The target was the head closure protein of a Paracoccus phage, and the binder was a 114-residue nanobody. The site combined loops with short pieces of strand and helix, offering both nonpolar side chains and exposed backbone.

Target sequence: MIRSGDLSKLVVFLAPFKETDANGKRIQRYEQRFSDWAHVRPLRGGEAVMQSRLASKGPAIVTIIFSAEGFQITSEWRVDIDGRVYDLKEDPREAQGGAVLEMLVERVG

Starting nanobody: DVQLQESGGGLVQAGGSLRLSCAASGSILSIQVVGWWRQAPGKEREFVARIDNDGKIALADSVKGRFTISIDSAENTLALQMNRLKPEDTAVYYCFAISDSDYWGQGTQVTVSS

Folding the sequences together gives this model.
């Protein structure tokens, strides 16, 4: 069970938006929507391979307390953890009976 | 802004029942998520139950089978029916709502004596 003391990393949540450049090309950009304290659990070994299939991408589980801001997060969002940007792999899921949101993330690039 | 006011708390013997209510300042059916958290003295706030505007319900494992969450649209209230109460259920119970932000009530005390 995740307790508030386990929420030791400040994570920046980056919401996507789309714009069209001068050549008509659609580009997706990201802007900070909010920050929250989170538990970040790096996935290791076989667990990383099963969850992400891309162990070199530094997969991790990010957990935050369920909130209005967290409820808006989708798989198109990104997160910044310690200055590194990660993609969400799926929409966040509820855990601990609905008390928290968990999300699988992988480093971009 | 959403204003929330809890009622129905009190002292009850173990094995007994209480029904908590939460009145909302706007239409409760328009709020994305409404629910209950609780906090016992010296402990961190603990999730109890929530219901979303699609009617999807989540309950903490510690209260499943004993507590029921519901919305009374005619009274514009959120309710928590608490049955087979235990001393461990003693806490201040807070109504919460999620819309554009998080909103919390002031809390109502529930005390379960053994």
């Amino acid at each position: 069970m995740i307790r508030s003391g386990d929420l030791s990393k400040l994570v920046v949540f980056l919401a996507p938006f789309k714009e069209t450049d001068a050549n008509g090309k659609r580009i997706q950009r990201y802007e900070q929507r909010f920050s929250d304290w989170a538990h970040v659990r790096p996935l290791r070994g076989g667990e990383a391979v099963m969850q992400s299939r891309l162990a070199s991408k530094g997969p991790a589980i990010v957990t935050i307390i369920f909130s209005a801001e967290g409820f808006q997060i989708t798989s198109e969002w990104r997160v910044d953890i310690d200055g590194r940007v990660y993609d969400l792999k799926e929409d966040p899921r509820e855990a601990q009976g609905g008390a928290v949101l968990e999300m699988l993330v992988e480093r971009v690039g | 802004d959403v204003q929330l006011q809890e009622s129905g708390g009190g002292l009850v013997q173990a094995g007994g029942s209480l029904r908590l209510s939460c009145a909302a300042s706007g239409s409760i059916l328009s709020i994305q998520v409404v629910g209950w958290w609780r906090q016992a003295p010296g402990k961190e706030r603990e999730f109890v139950a929530r219901i979303d505007n699609d009617g999807k319900i989540a309950l903490a494992d510690s209260v499943k089978g004993r507590f029921t969450i519901s919305i009374d649209s005619a009274e514009n209230t959120l309710a928590l029916q608490m049955n087979r109460l235990k001393p461990e259920d003693t806490a201040v119970y807070y109504c919460f709502a999620i819309s554009d932000s998080d909103y919390w009530g002031q809390g109502t005390q529930v005390t379960v004596s053994s």

Residues are numbered sequentially along each chain, not by an antibody scheme. All structures and binding changes here were computed, and none was checked by experiment.

At the start, the nanobody's CDR3 lay along the target's Phe66, Ser67 and Ala68, while Val33 in CDR1 also met Phe66. Arg50 in CDR2 reached the target's Phe66, Glu94 and Gly98. From the framework, Trp37 rested on the target's Ile65, Glu44 on Ser4, and Phe47 on Gly97, Gly98 and Ala99. Each step made swaps in the template, the best nanobody so far, and was compared with it.

## Step 1: CDR2 and CDR3

With D52R, L59M and I98Y, predicted affinity fell sharply. Ile98 had rested on the target's Phe66, Ser67 and Ala68, Leu59 had grazed Gly97, and Asp52 had no lasting contact. All three side chains grew longer, but the variant had no reliable pose to show what went amiss. The starting design remained the template.

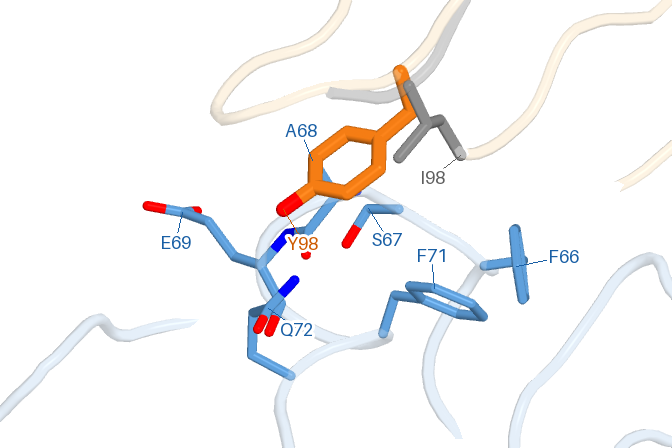
I98Y is laid onto the template's pose near target Phe66, Ser67 and Ala68, with the old side chain gray, the new one orange and target residues blue. Dashes in these pictures mark polar contacts in a single prediction; some don't hold up in repeat predictions, and the text doesn't count them.

## Step 2: CDR1 and CDR3

Q32G, F96V and I98Y were predicted to stabilize the complex greatly. Tyr98 covered the same target residues as isoleucine had, Phe66 through Ala68, perhaps with a broader face. Gly32 gave up a faint touch on the target's Phe71, and position 96 stayed clear of the interface. Since I98Y also appeared in step 1, its value seemed to depend on its companions. All three swaps entered the template.

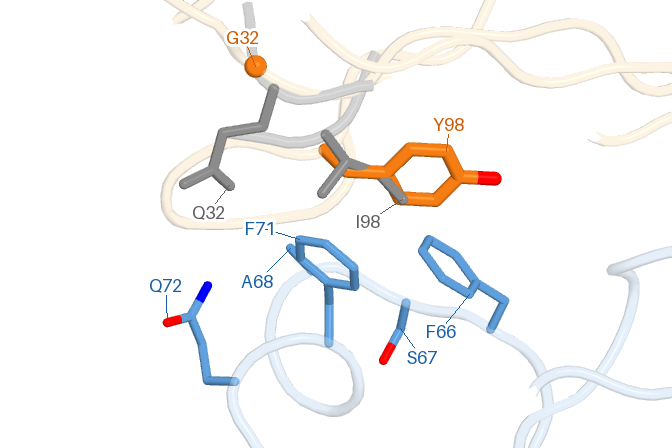
I98Y and Q32G are shown with target Phe66, Ser67, Ala68 and Phe71.

## Step 3: Positions 58, 98 and 102

The predicted effect of A58T, Y98L and D102E was strongly negative, and no dependable pose emerged. Leucine removed the ring at 98. Asp102 had leaned on the target's Ser67 and hydrogen-bonded to the Ala68 backbone, and glutamate's extra carbon may have spoiled that geometry.

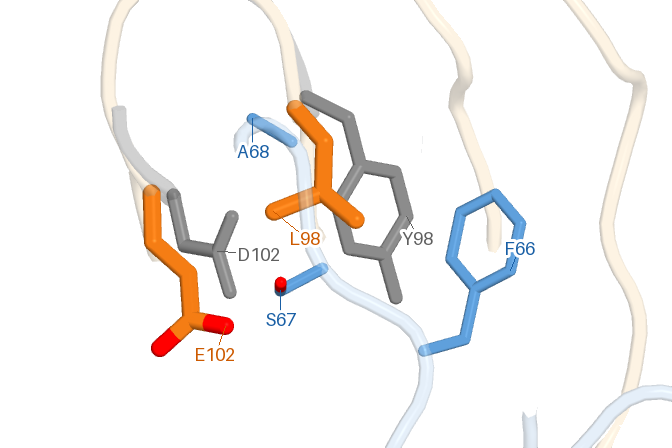
Y98L and D102E are overlaid on the template's pose by target Phe66, Ser67 and Ala68.

## Step 4: The same three positions

A58V, Y98F and D102L greatly reduced predicted binding. Phenylalanine kept the ring, but a leucine side chain could not make Asp102's hydrogen bond. Valine also added bulk where Ala58 had brushed the target's Glu94, Gly97 and Gly98. With the pose uncertain, these remained possible explanations only.

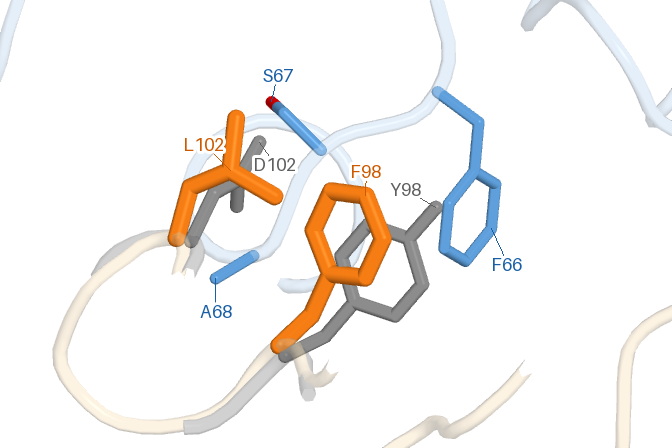
Y98F and D102L are placed on the template's pose beside target Phe66, Ser67 and Ala68.

## Step 5: Along CDR3

After S99D, D100H and D102Y, predicted affinity dropped steeply. Ser99 and Asp100 had only skimmed the target's Ala68, whereas Asp102 had bonded to its backbone. Replacing that small acceptor with a large ring was a plausible cause, though the variant could not be placed reliably.

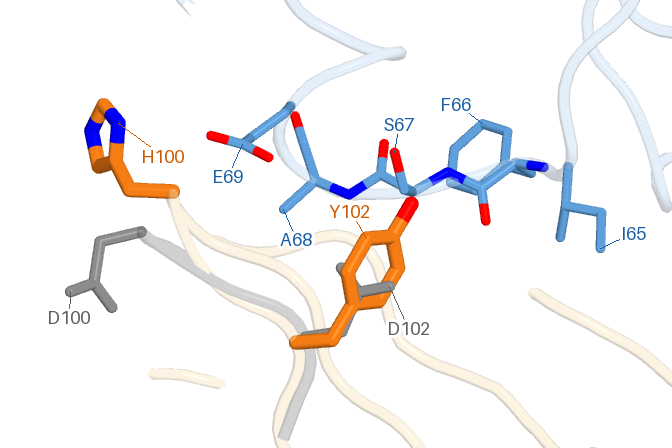
D102Y and D100H are overlaid on the template's pose near target Ile65 through Glu69.

## Step 6: Within CDR2

D52R, A58S and L59M improved predicted binding. Arg52 reached the target's Phe71, where aspartate had made no stable contact. Ser58 turned a light touch into a hydrogen bond with the target's Glu94, a natural partner for a hydroxyl. Met59 formed a backbone-to-backbone hydrogen bond with the target's Gly97, so any benefit from its side chain was probably indirect.

No single swap could take the credit, and two had been part of step 1's predicted loss on a different background. All three were carried forward.

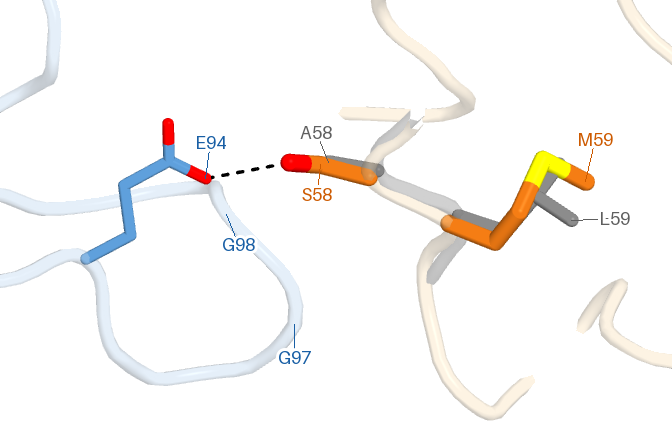
A58S and L59M are shown with target Glu94, Gly97 and Gly98.

## Step 7: Positions 33, 34 and 99

Predicted binding was essentially unchanged by V33A, V34I and S99L. Val33 had been nestled against the target's Phe66 and Phe71, while alanine only grazed Phe71. Ile34 stayed off the target, and Leu99 brushed its Ala68 and Gln72. A new salt bridge from Arg52 to the target's Glu94 may have offset the lost packing. The template stood.

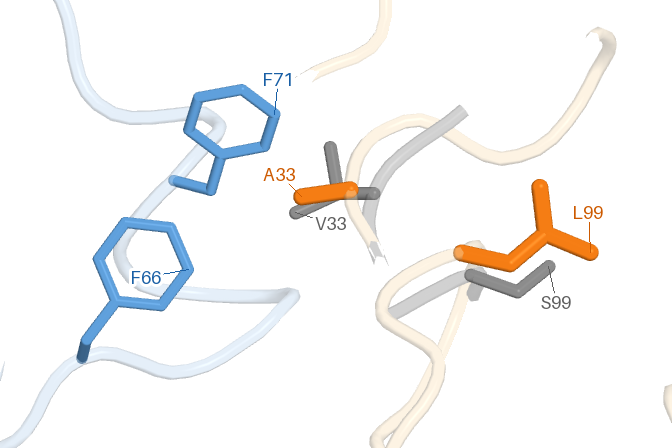
V33A and S99L are shown with target Phe66 and Phe71.

## Step 8: Positions 50, 101 and 102

R50Q, S101H and D102S were predicted to destabilize the complex severely, leaving no trustworthy pose. Arg50 had lain against the target's Phe66, formed a salt bridge with Glu94 and hydrogen-bonded to the Gly98 backbone. Neutral glutamine could not supply that salt bridge, and Ser102 may have been too short to reach the target's Ala68.

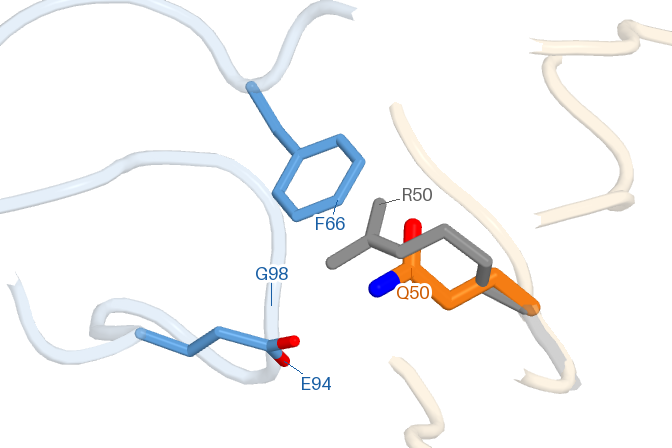
R50Q is laid onto the template's pose among target Phe66, Glu94 and Gly98.

## Step 9: Positions 31, 33 and 99

I31L, V33A and S99L had a roughly neutral predicted effect. Neither Leu31 nor Ala33 held a contact, Leu99 skimmed the target's Ala68, and Arg52 again paired with its Glu94. Valine at 33 thus looked dispensable, at least in this company. The swaps were not kept.

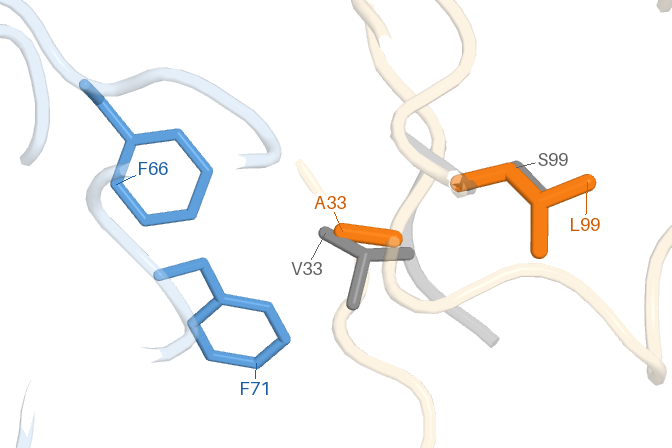
V33A and S99L appear beside target Phe66 and Phe71.

## Step 10: Positions 50, 58 and 102

With R50K, S58V and D102G, predicted affinity fell heavily, and the pose was unresolved. Lysine kept the charge but lacked arginine's flat, multi-donor tip, which had probably helped it serve the target's Glu94 and Gly98 together. Val58 had no hydroxyl for Glu94, and Gly102 had no side chain for Ala68.

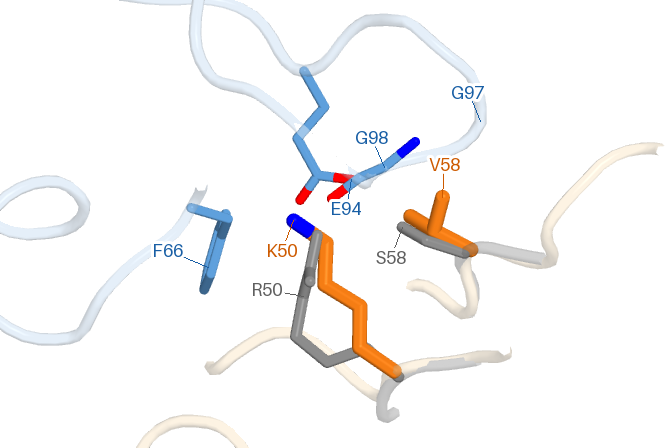
R50K and S58V are overlaid on the template's pose near target Phe66, Glu94, Gly97 and Gly98.

## Step 11: Within CDR3

Y98F, S101M and D102N had a large negative predicted effect. Phe98 still covered the target's Phe66 through Ala68, Met101 grazed Ala68 as serine had, and Asn102 retained the backbone hydrogen bond. However, position 102 no longer pressed on the target's Ser67, and Phe47 lost the target's Gly97. These modest changes did not fully explain the drop; tyrosine's hydroxyl or aspartate's charge may have mattered.

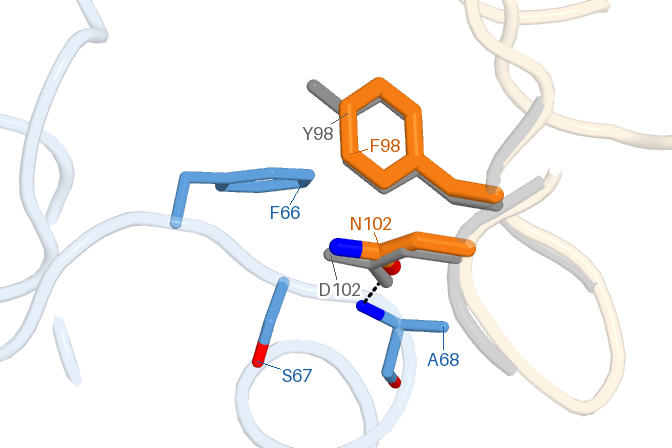
Y98F and D102N are shown with target Phe66, Ser67 and Ala68.

## Step 12: Positions 50, 52 and 102

Predicted binding was much reduced by R50V, R52Y and D102Y. Valine had neither the reach nor the charge for the target's Glu94, and position 102 lost its carboxylate. Tyr52 might in principle have stacked on the target's Phe71, but there was no credible pose to inspect.

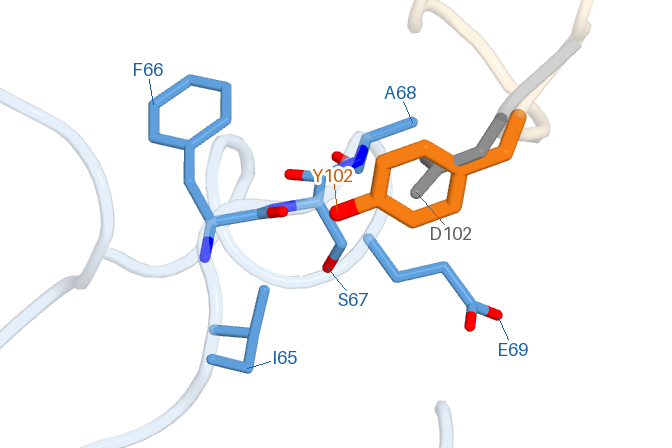
D102Y is placed on the template's pose beside target Ile65 through Glu69.

## Step 13: Positions 52, 58 and 102

R52S, S58A and D102E sent predicted affinity far down, with no settled pose. Ser52 was probably too short for the target's Phe71, and Ala58 could not hydrogen-bond to Glu94. As in step 3, keeping a negative charge at 102 did not protect the design.

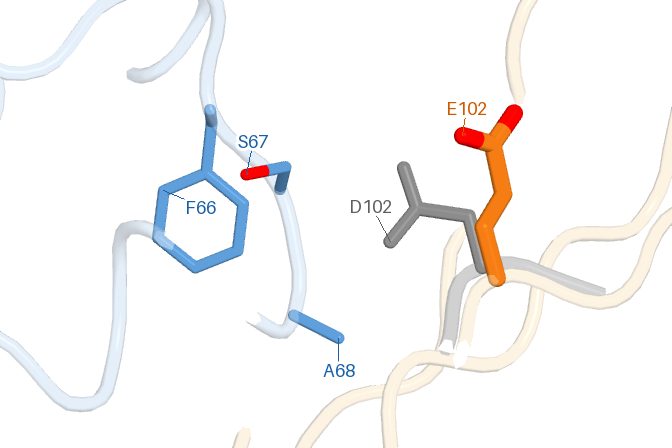
D102E is laid onto the template's pose near target Phe66, Ser67 and Ala68.

## Step 14: Positions 50, 98 and 100

R50H, Y98K and D100R were predicted to destabilize the complex substantially. The nanobody shifted. His50 rested on the target's Ala99 in place of arginine's contacts. Lys98 formed a salt bridge with the target's Asp36 and lay against Ile65 and Ser67, while Arg100 made a backbone hydrogen bond with Glu69.

Trp37 gained the target's Ile2 and Arg3, Glu44 traded its bonds to Ser4 for one to Gly5, and Val33 left Phe71. The new contacts apparently did not repay the lost ones.

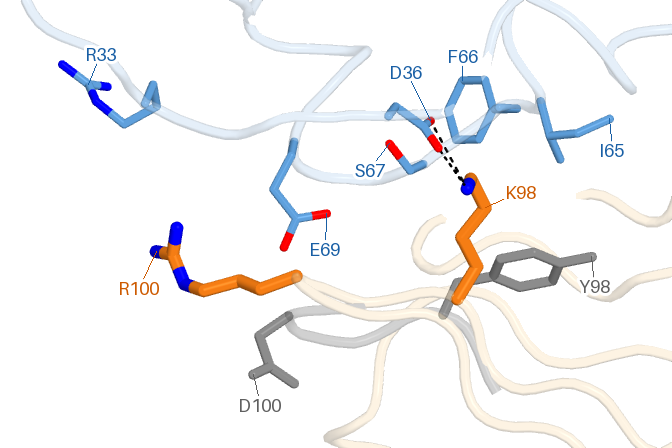
Y98K and D100R are shown near target Asp36, Ile65, Ser67 and Glu69, with the old binder laid onto the new pose.

## Step 15: Positions 98, 100 and 102

The predicted effect of Y98L, D100G and D102N was sharply negative. The swaps removed the ring beside the target's Phe66 and both acids near its Ala68. Glycine may also have loosened the loop, but no clear pose was available to confirm this.

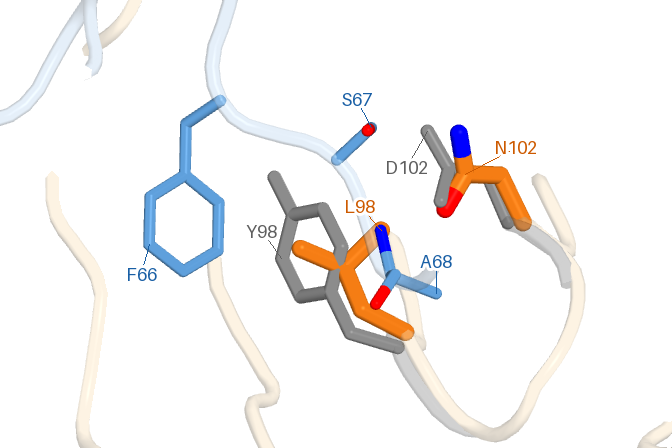
Y98L and D102N are overlaid on the template's pose by target Phe66, Ser67 and Ala68.

## Step 16: Positions 52, 58 and 98

R52N, S58A and Y98I lowered predicted affinity by a wide margin, and the pose became uncertain. Two swaps restored starting residues, removing the hydroxyl for the target's Glu94 and the ring beside Phe66, while the third shortened the reach toward Phe71. Asp102 and Arg50 were intact, so they were evidently not sufficient.

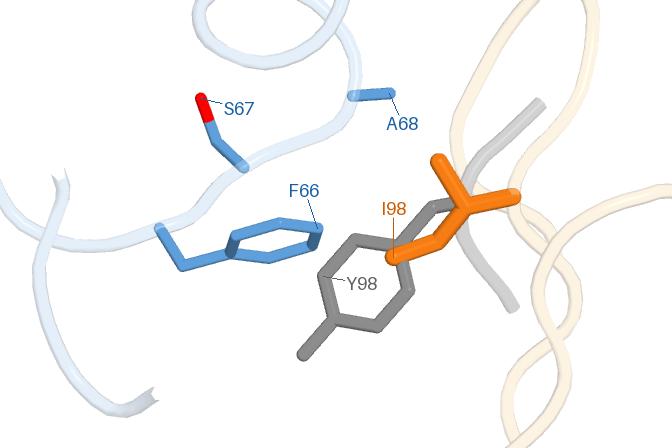
Y98I is shown with target Phe66, Ser67 and Ala68.

## Step 17: Positions 99, 101 and 102

Under S99A, S101R and D102Y, predicted binding was greatly reduced. Both serines had been marginal neighbors of the target's Ala68, making the loss of Asp102 the likelier cause. Without a reliable pose, crowding by Arg101 could not be excluded.

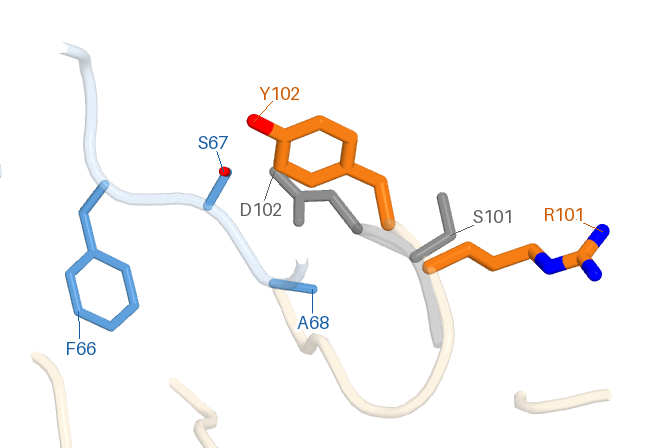
D102Y and S101R are placed on the template's pose near target Phe66, Ser67 and Ala68.

## Step 18: Positions 33, 50 and 58

V33Y, R50I and S58N were predicted to destabilize the complex strongly, and no convincing pose was found. Both partners of the target's Glu94 changed, with isoleucine unable to form a salt bridge. Tyr33 may also have crowded the target's Phe66 and Phe71.

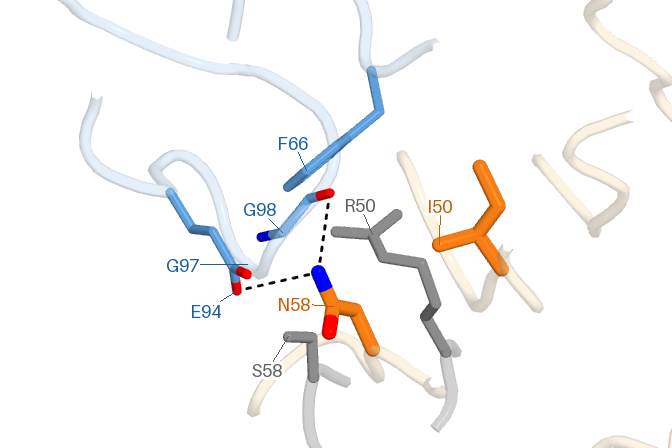
S58N and R50I are laid onto the template's pose among target Phe66, Glu94, Gly97 and Gly98.

## What the predictions favor

The best design came from step 6 and carried Q32G, D52R, A58S, L59M, F96V and I98Y. Its predicted binding was greatly improved over the start, and its interface was modelled with confidence.

Final nanobody: DVQLQESGGGLVQAGGSLRLSCAASGSILSIGVVGWWRQAPGKEREFVARIRNDGKISMADSVKGRFTISIDSAENTLALQMNRLKPEDTAVYYCVAYSDSDYWGQGTQVTVSS

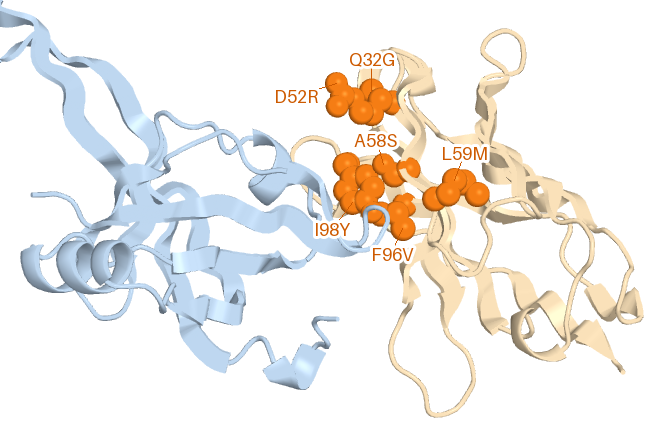
The final complex is shown with the target pale blue, the nanobody pale orange and side chains that differ from the start as orange spheres.

Along the target's Phe66, Ser67 and Ala68, the predictions favored tyrosine at nanobody position 98 and a short acid, aspartate, at 102. Around the target's Glu94 and Gly97–Gly98 loop, they favored arginine at 50, a small hydroxyl at 58 and a backbone bond from Met59, with a long Arg52 reaching Phe71. Framework Trp37, Glu44 and Phe47 completed the interface but were never varied, while positions 31, 33, 34 and 99 tolerated the nonpolar swaps of steps 7 and 9.

Every swap was tested in a group, so individual roles remained inferences. Still, the predictions argued against replacing Arg50, Tyr98 or Asp102: every variant that did so lost heavily, even with substitutes as similar as lysine, phenylalanine, glutamate or asparagine.